The target is a peptidase S9 prolyl oligopeptidase catalytic domain-containing protein from Bacteroidota.

Target sequence: MKKTILILVGIIFIGTMQAQEEIKLYKNGPSENSGITEKEAIYDNSWVTNVTEARMYAYIVPKEKASGAAVLICPGGGYGGLAVAHEGSQVAEWLNTFGVSAFVLYYRMPNHHSEIPLTDAQTAIQIIREGAGKWNIDKHKIGIAGFSAGGHLASTAGTHFDEINRPDFMILIYPVISMTGDGTCQNLLGETPFKEQLNRFSNQLQVTDKTPPTFIIAALDDDVVSVEHSFMFYKALQDKRIPSEIHTCEKGGHGFGMRKQGLEIDNWTEKLRIWLKTSGLIE

Starting minibinder sequence: MAFSLSGIPPTPESILAEMEAYFEAEGDLSPAQRRRRMRSLAWYLATDAPPEFRAAGRAILRRLRR

Predicted structure:
């Protein structure tokens, strides 16, 4: 009961705020196992590997400051690990500064079990929606954000859903979208994926008129994930008349997250804040 | 016990030396487990760590592909 909260409060100091609560996604374990037997590890306080116990860390805005909006954050890491600081906790802390609650998802590494990360994101959205009242969250303002391969997960959750796990909006930052046979694709689908799997998880091919409103940012000089991923997803959203914005800058590279580079793309956070406001998700 | 980039020169040699010392001190790792962890950490350096480590991360990944 209070022990989980006390443990979270006792961890003093990573930046200005800490997660209030660790939330395990599965009480009795998940129905599918990744087969990973190596222990989870964390490096440089930011790189988490071998996740087999799906969980999320809640960053809840107090009632008097709450906008009602919330974001499930999917860090990047190529489906081989999770960058949980600059693409996780720092994003959550920043969202809290203007009344948006956040949940950093430690989704399981797929180890070629392609449904596992999607199931984790879907389960997390359901938990957040069911618990919205206790967290000062409007159950109709629950979005999903993703960075790099976490952008692939976020866009998968936004194109593969049922009524209880549909995110209300998407935030995609230098996202993987298409399954092209690269290392991210191989980590998710294996080295010789079937054509059906490539099609199912190439999210530009899965946009429908029920796909939620979407915000996209990417740099033209990204040499890890081509900006073409963002362009093809934006085009698919346009074809279905989904409310959406895309912002591109000439420079920024890949993997910047909350890091400041002294570049125009550093302002992606302000562009996102404005989009949330004009979308009626915050004041 | 935690691996940290703080104070490490961003060269392949310095980073490899720190990785090798860290994983040696961990103990209980098979050679295959150590190689997988080193490769994962090098991938992080090449993509998600602060950008001054990117070139070293890429060089380490090339060395670990064999």
């Amino acid at each position: 009961m209070k022990k989980t909260i006390l443990i979270l409060v006792g961890i003093i100091f990573i930046g200005t705020m800490q997660a209030q609560e660790e939330i395990k996604l599965y009480k009795n374990g998940p129905s599918e196992n990744s087969g990973i037997t190596e222990k989870e590890a964390i490096y440089d306080n930011s790189w988490v590997t071998n996740v087999t116990e799906a969980r999320m860390y809640a960053y809840i805005v107090p009632k008097e400051k709450a906008s009602g909006a919330a974001v499930l954050i999917c860090p990047g890491g190529g489906y081989g690990g999770l960058a949980v600081a600059h693409e996780g906790s720092q994003v959550a802390e920043w969202l809290n500064t203007f009344g948006v609650s956040a949940f950093v998802l430690y989704y399981r590494m797929p180890n070629h079990h392609s449904e596992i990360p999607l199931t984790d994101a879907q389960t997390a959205i359901q938990i957040i929606r069911e618990g919205a009242g206790k967290w000062n969250i409007d159950k109709h303002k629950i979005g999903i954000a993703g960075f790099s391969a976490g952008g692939h997960l976020a866009s998968t959750a936004g194109t593969h859903f049922d009524e209880i796990n549909r995110p209300d909006f998407m935030i995609l930052i230098y996202p993987v979208i298409s399954m092209t046979g690269d290392g991210t694709c191989q980590n998710l689908l294996g080295e010789t994926p079937f054509k059906e799997q490539l099609n199912r998880f190439s999210n530009q091919l899965q946009v429908t008129d029920k796909t939620p409103p979407t915000f996209i940012i990417a740099a033209l000089d990204d040499d890890v994930v081509s900006v073409e991923h963002s362009f093809m997803f934006y085009k698919a959203l346009q074809d279905k008349r989904i409310p959406s914005e895309i912002h591109t800058c000439e420079k920024g590279g890949h993997g910047f997250g909350m890091r400041k580079q002294g570049l125009e793309i550093d302002n992606w956070t302000e562009k996102l804040r404005i989009w949330l406001k004009t979308s009626g998700l915050i004041e | 016990m935690a691996f940290s980039l703080s104070g490490i020169p961003p060269t392949p040699e310095s980073i490899l030396a720190e990785m090798e010392a860290y994983f040696e001190a961990e103990g209980d790792l098979s050679p295959a487990q150590r190689r997988r962890r080193m490769r994962s950490l090098a991938w992080y350096l090449a993509t998600d760590a602060p950008p001054e480590f990117r070139a070293a991360g890429r060089a380490i990944l090339r060395r670990l592909r064999r």

All structures and outcomes here come from computed predictions, with no affinity measured.

Problem: If we introduced S4->V + S40->F into the starting binder, our baseline, should we expect it to improve?

Solution: No, expect a steep decline. The binder's S4, in a loop, only grazes target D44, while S40 in helix 2 hydrogen-bonds to target W47. Phenylalanine removes that serine's hydroxyl and adds bulk, but the variant has no reliable pose, so neither mutation can be singled out. The baseline stays.

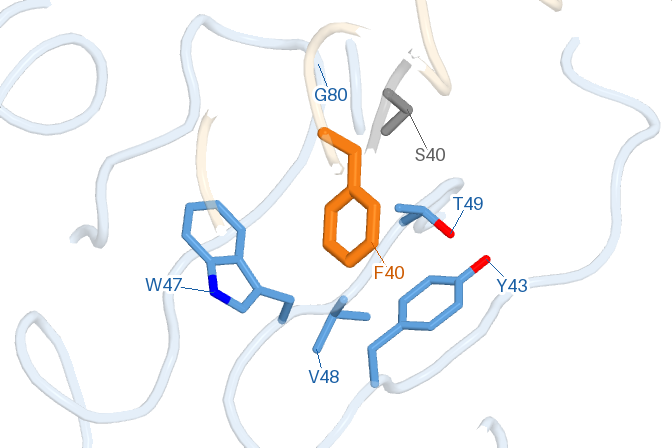
S40->F near target Y43, W47 and G80, with the old side chain gray, the new one orange and target residues blue. In every panel, a dashed line is a polar contact in that particular model; some don't hold up in repeat predictions, and the text doesn't count them.

Problem: What happens to binding when the binder carries F3->W + S4->E?

Solution: Binding probably deteriorates sharply. The baseline's F3 rests against target Y43 and hydrogen-bonds, backbone to backbone, with target D44. The variant cannot be placed with confidence. Tryptophan may be too large here, or the new glutamate may repel D44. Neither is kept.

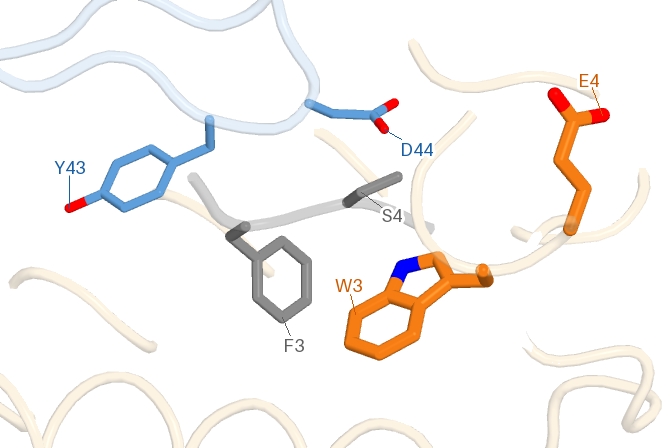
F3->W + S4->E, overlaid on the baseline pose beside target Y43 and D44.

Problem: What happens to predicted affinity when S40->P + D48->T is introduced?

Solution: It falls, and the pose becomes uncertain. Both positions are in helix 2. The binder's D48 touches target A83 and makes backbone hydrogen bonds to H86 and R259, though it lies near the like-charged E87. Threonine removes that charge, but proline and beta-branched threonine both suit helices poorly, which may outweigh any relief. The baseline stands.

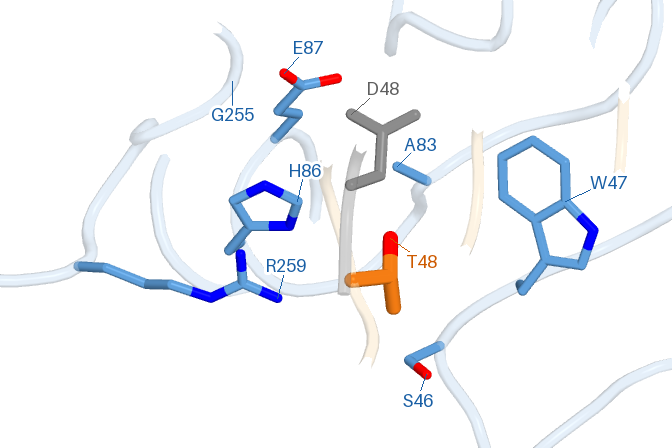
D48->T near target A83, H86, E87 and R259.

Problem: True or false: compared with the baseline, Y22->H + R37->E changes predicted binding very little.

Solution: False; it improves greatly. In helix 1, Y22 lies against target Y43, which H22 only brushes. In helix 2, R37 gives up a salt bridge to target E38, but E37 hydrogen-bonds to target Y43, T49 and N50 and nestles against Y43 and T49. A carboxylate accepting hydrogen bonds from this polar patch plausibly explains the gain, although the two mutations are not separated. Both enter the baseline.

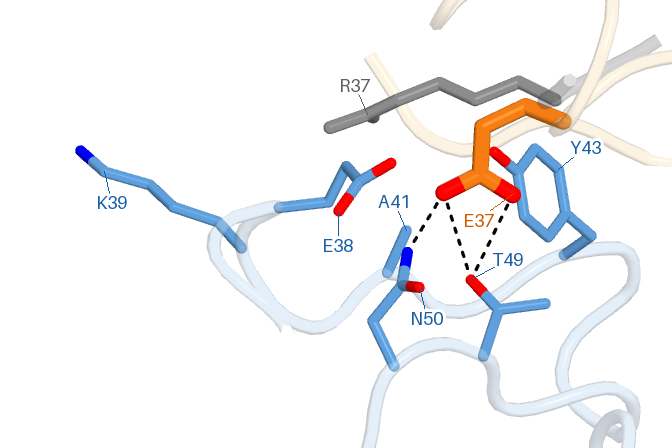
R37->E among target E38, Y43, T49 and N50.

Problem: Characterise the effect of Y44->T + P50->Q on binding.

Solution: It is predicted to be strongly unfavourable. The binder's Y44, in helix 2, hydrogen-bonds to target D44 and S46 and leans on W47, while loop residue P50 meets target R259. No dependable pose emerges for the variant. Threonine probably lacks tyrosine's reach, and losing proline may loosen the loop. Both are discarded.

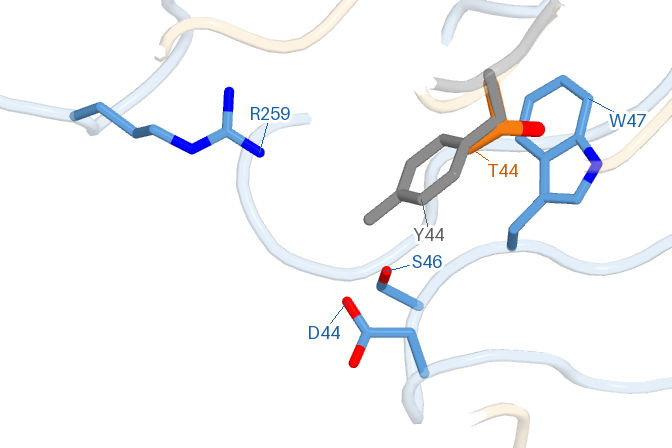
Y44->T, overlaid on the baseline pose near target D44, S46 and W47.

Problem: If we introduced F3->H + A49->E, should we expect the binder to improve?

Solution: No, expect a large decline, with no trustworthy pose. Histidine offers target Y43 a smaller, more polar ring than F3 does. The binder's A49, in a loop, hydrogen-bonds through its backbone to target R259, and a glutamate here might seem a natural partner for that arginine. Any such benefit fails to rescue the pair, and the baseline remains.

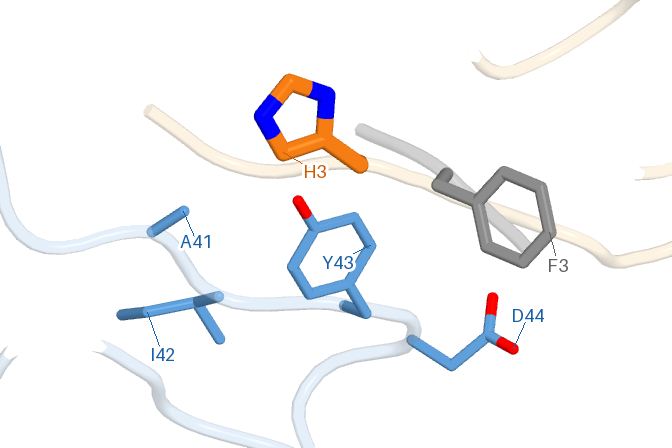
F3->H beside target Y43 and D44.

Problem: What happens to binding when the binder carries E37->H + W43->F?

Solution: It probably deteriorates badly, and the variant's placement is unresolved. Histidine replaces the carboxylate that engages target Y43, T49 and N50. Phenylalanine shrinks the helix 2 ring that covers target W47, G77 and G78, where the glycines leave room for a broad, flat side chain. Either loss could matter, and neither mutation is retained.

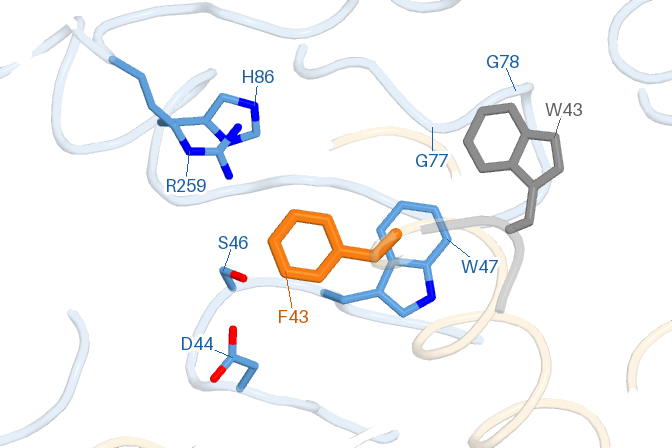
W43->F, overlaid on the baseline pose near target W47, G77 and G78.

Problem: What happens to predicted affinity when L5->F + P51->K is introduced?

Solution: It falls steeply. The binder's L5 lies against target D44 and hydrogen-bonds to it through the backbone, whereas P51 in helix 3 has no lasting target contact. Without a credible pose for the variant, the cause is open: the ring may fit poorly beside D44, or proline may help shape the start of helix 3. The baseline is unchanged.

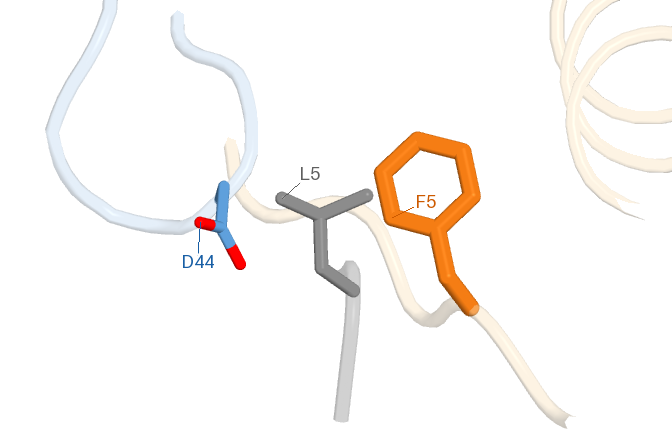
L5->F, overlaid on the baseline pose beside target D44.

Problem: True or false: compared with the baseline, F23->Y + R36->D changes predicted binding very little.

Solution: False; it deteriorates markedly, leaving no convincing pose. The binder's F23, in helix 1, sits against target Y43, and R36 in helix 2 forms a salt bridge with target E38. Aspartate would turn that attraction into repulsion, a likely cause, though tyrosine's added hydroxyl could contribute. Neither is adopted.

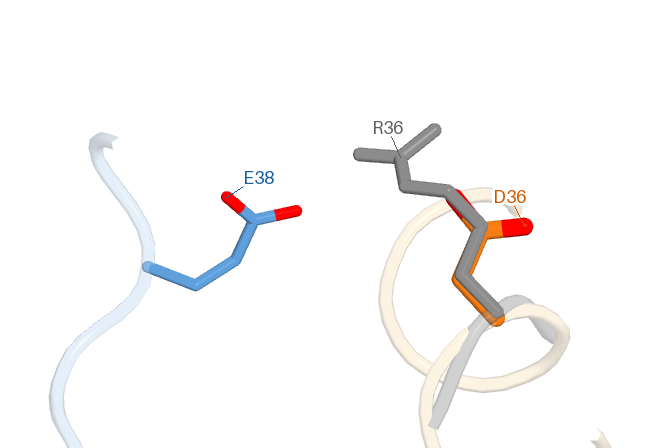
R36->D, overlaid on the baseline pose beside target E38.

Problem: Characterise the effect of L5->I + E37->Q on binding.

Solution: The prediction is strongly unfavourable. I5 loses leucine's hold on target D44. Q37 hydrogen-bonds to target E38 and N50 but no longer engages Y43 or T49. Elsewhere, the binder's Y44 loses its hydrogen bond to target S46, and A49 its bond to R259. Both mutations look conservative, which suggests that exact branching or charge matters at these sites. The baseline holds.

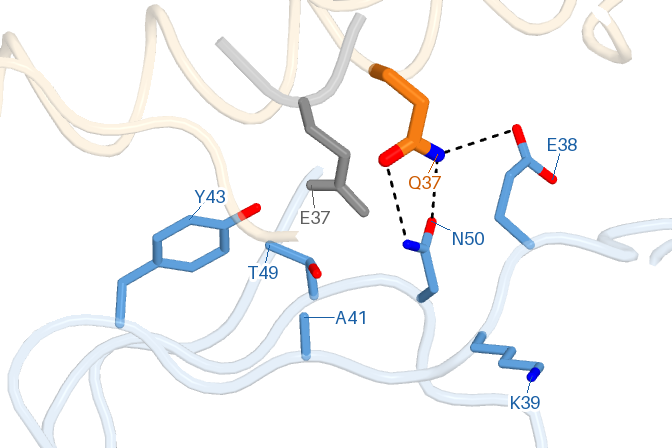
E37->Q among target E38, Y43, T49 and N50.

Problem: If we introduced L5->M + R54->L, should we expect the binder to improve?

Solution: No, expect a major decline. M5 makes no stable target contact. In helix 3, R54 hydrogen-bonds to the backbone of target H254, whereas L54 merely skims R259. The binder shifts: F3 and F23 leave target Y43, F3 loses its bond to D44, and E37 approaches the like-charged target E38. New contacts from W43 to target V224 and from T47 to R259 apparently cannot compensate. Both mutations are dropped.

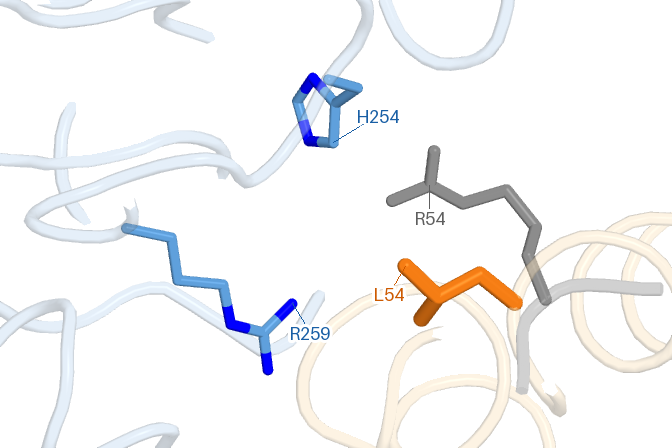
R54->L near target H254 and R259.

Problem: What happens to binding when the binder carries S40->F + D48->L?

Solution: Binding probably improves. F40 trades serine's hydrogen bond to target W47 for contact with G80. L48 keeps the backbone hydrogen bonds to target H86 and R259 and settles against E87, where aspartate brought a like charge. The binder's L29 also gains contact with target E38. Removing repulsion with a helix-friendly residue may help, as may covering the glycine. Since S40->F also appears in the first round, its value may depend on the accompanying residues. Both mutations join the baseline.

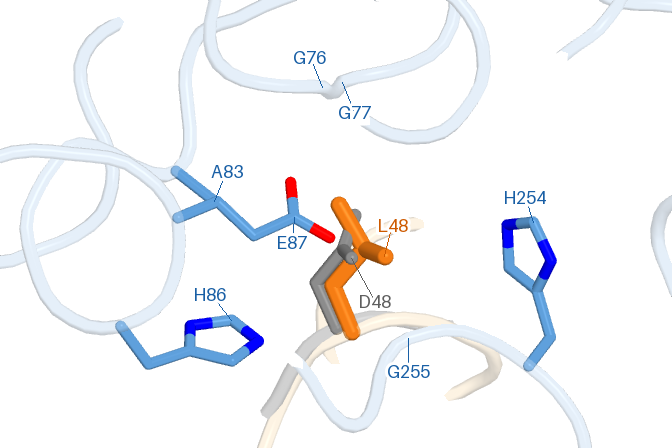
D48->L near target A83, H86 and E87.

Problem: What happens to predicted affinity when E13->D + F53->Y is introduced?

Solution: It holds about steady. Neither position 13 in helix 1 nor position 53 in helix 3 contacts the target consistently, before or after, which fits the outcome. The binder's L5 loses its packing against target D44, with little apparent cost. The baseline is kept.

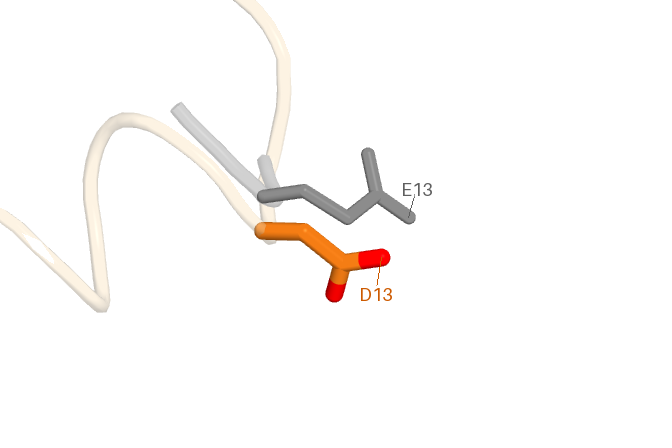
E13->D, with no target residue close enough to be drawn.

Problem: True or false: compared with the baseline, F40->W + L48->I changes predicted binding very little.

Solution: False; it deteriorates. W40 reaches target W47 and N187 as well as G80. I48 touches target A83 and H86 instead of E87, keeping the backbone hydrogen bond to R259 but losing the one to H86. The binder also loses L29's contact with target E38 and Q33's hydrogen bond to T37, and its R54 nears the like-charged R259. The larger ring or the beta-branched isoleucine may nudge helix 2 out of place. Neither is carried forward.

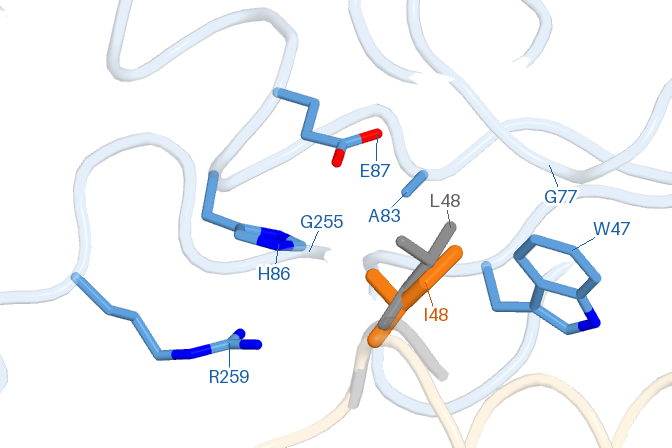
L48->I near target A83, H86, E87 and R259.

The best design carries Y22->H + R37->E + S40->F + D48->L. It has a confidently modelled interface and is predicted to bind far better than the start.

Final binder sequence: MAFSLSGIPPTPESILAEMEAHFEAEGDLSPAQRRREMRFLAWYLATLAPPEFRAAGRAILRRLRR

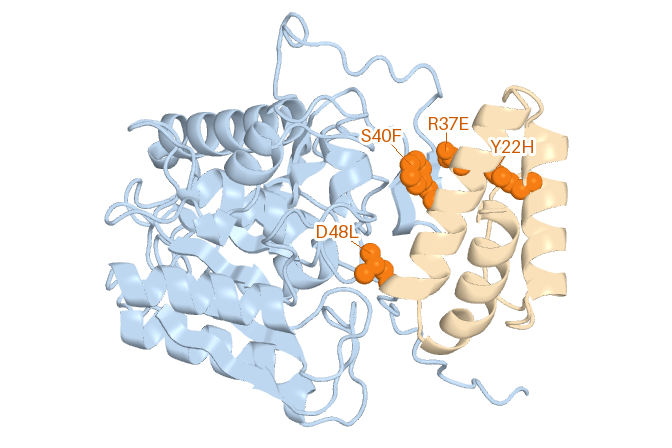
The final complex, with the target pale blue, the binder pale orange and the side chains that differ from the start as orange spheres.

The predictions favor an interface built around binder helix 2, though paired mutations leave each residue's share uncertain. They favor glutamate at 37 for target Y43, T49 and N50, and arginine at 36 for E38. Aromatic side chains suit the next stretch: F40 over target G80, W43 over W47, G77 and G78, and Y44 against W47 with its hydroxyl available to S46. Position 48 does best with an uncharged, helix-friendly leucine beside target E87, its backbone bonded to H86 and R259.

Around this core, the binder's F3, F23 and L41 give target Y43 hydrophobic neighbours, while the backbones of F3 and L5 hold D44. T47 meets target V224, and R58 pairs with D223.

The predictions argue against acidic side chains at binder positions 36 and 48, proline at 40, beta-branching at 48, and smaller side chains at 43 and 44. Every variant replacing F3, L5 or E37 fares much worse, even with a close chemical relative, so these are best left in place.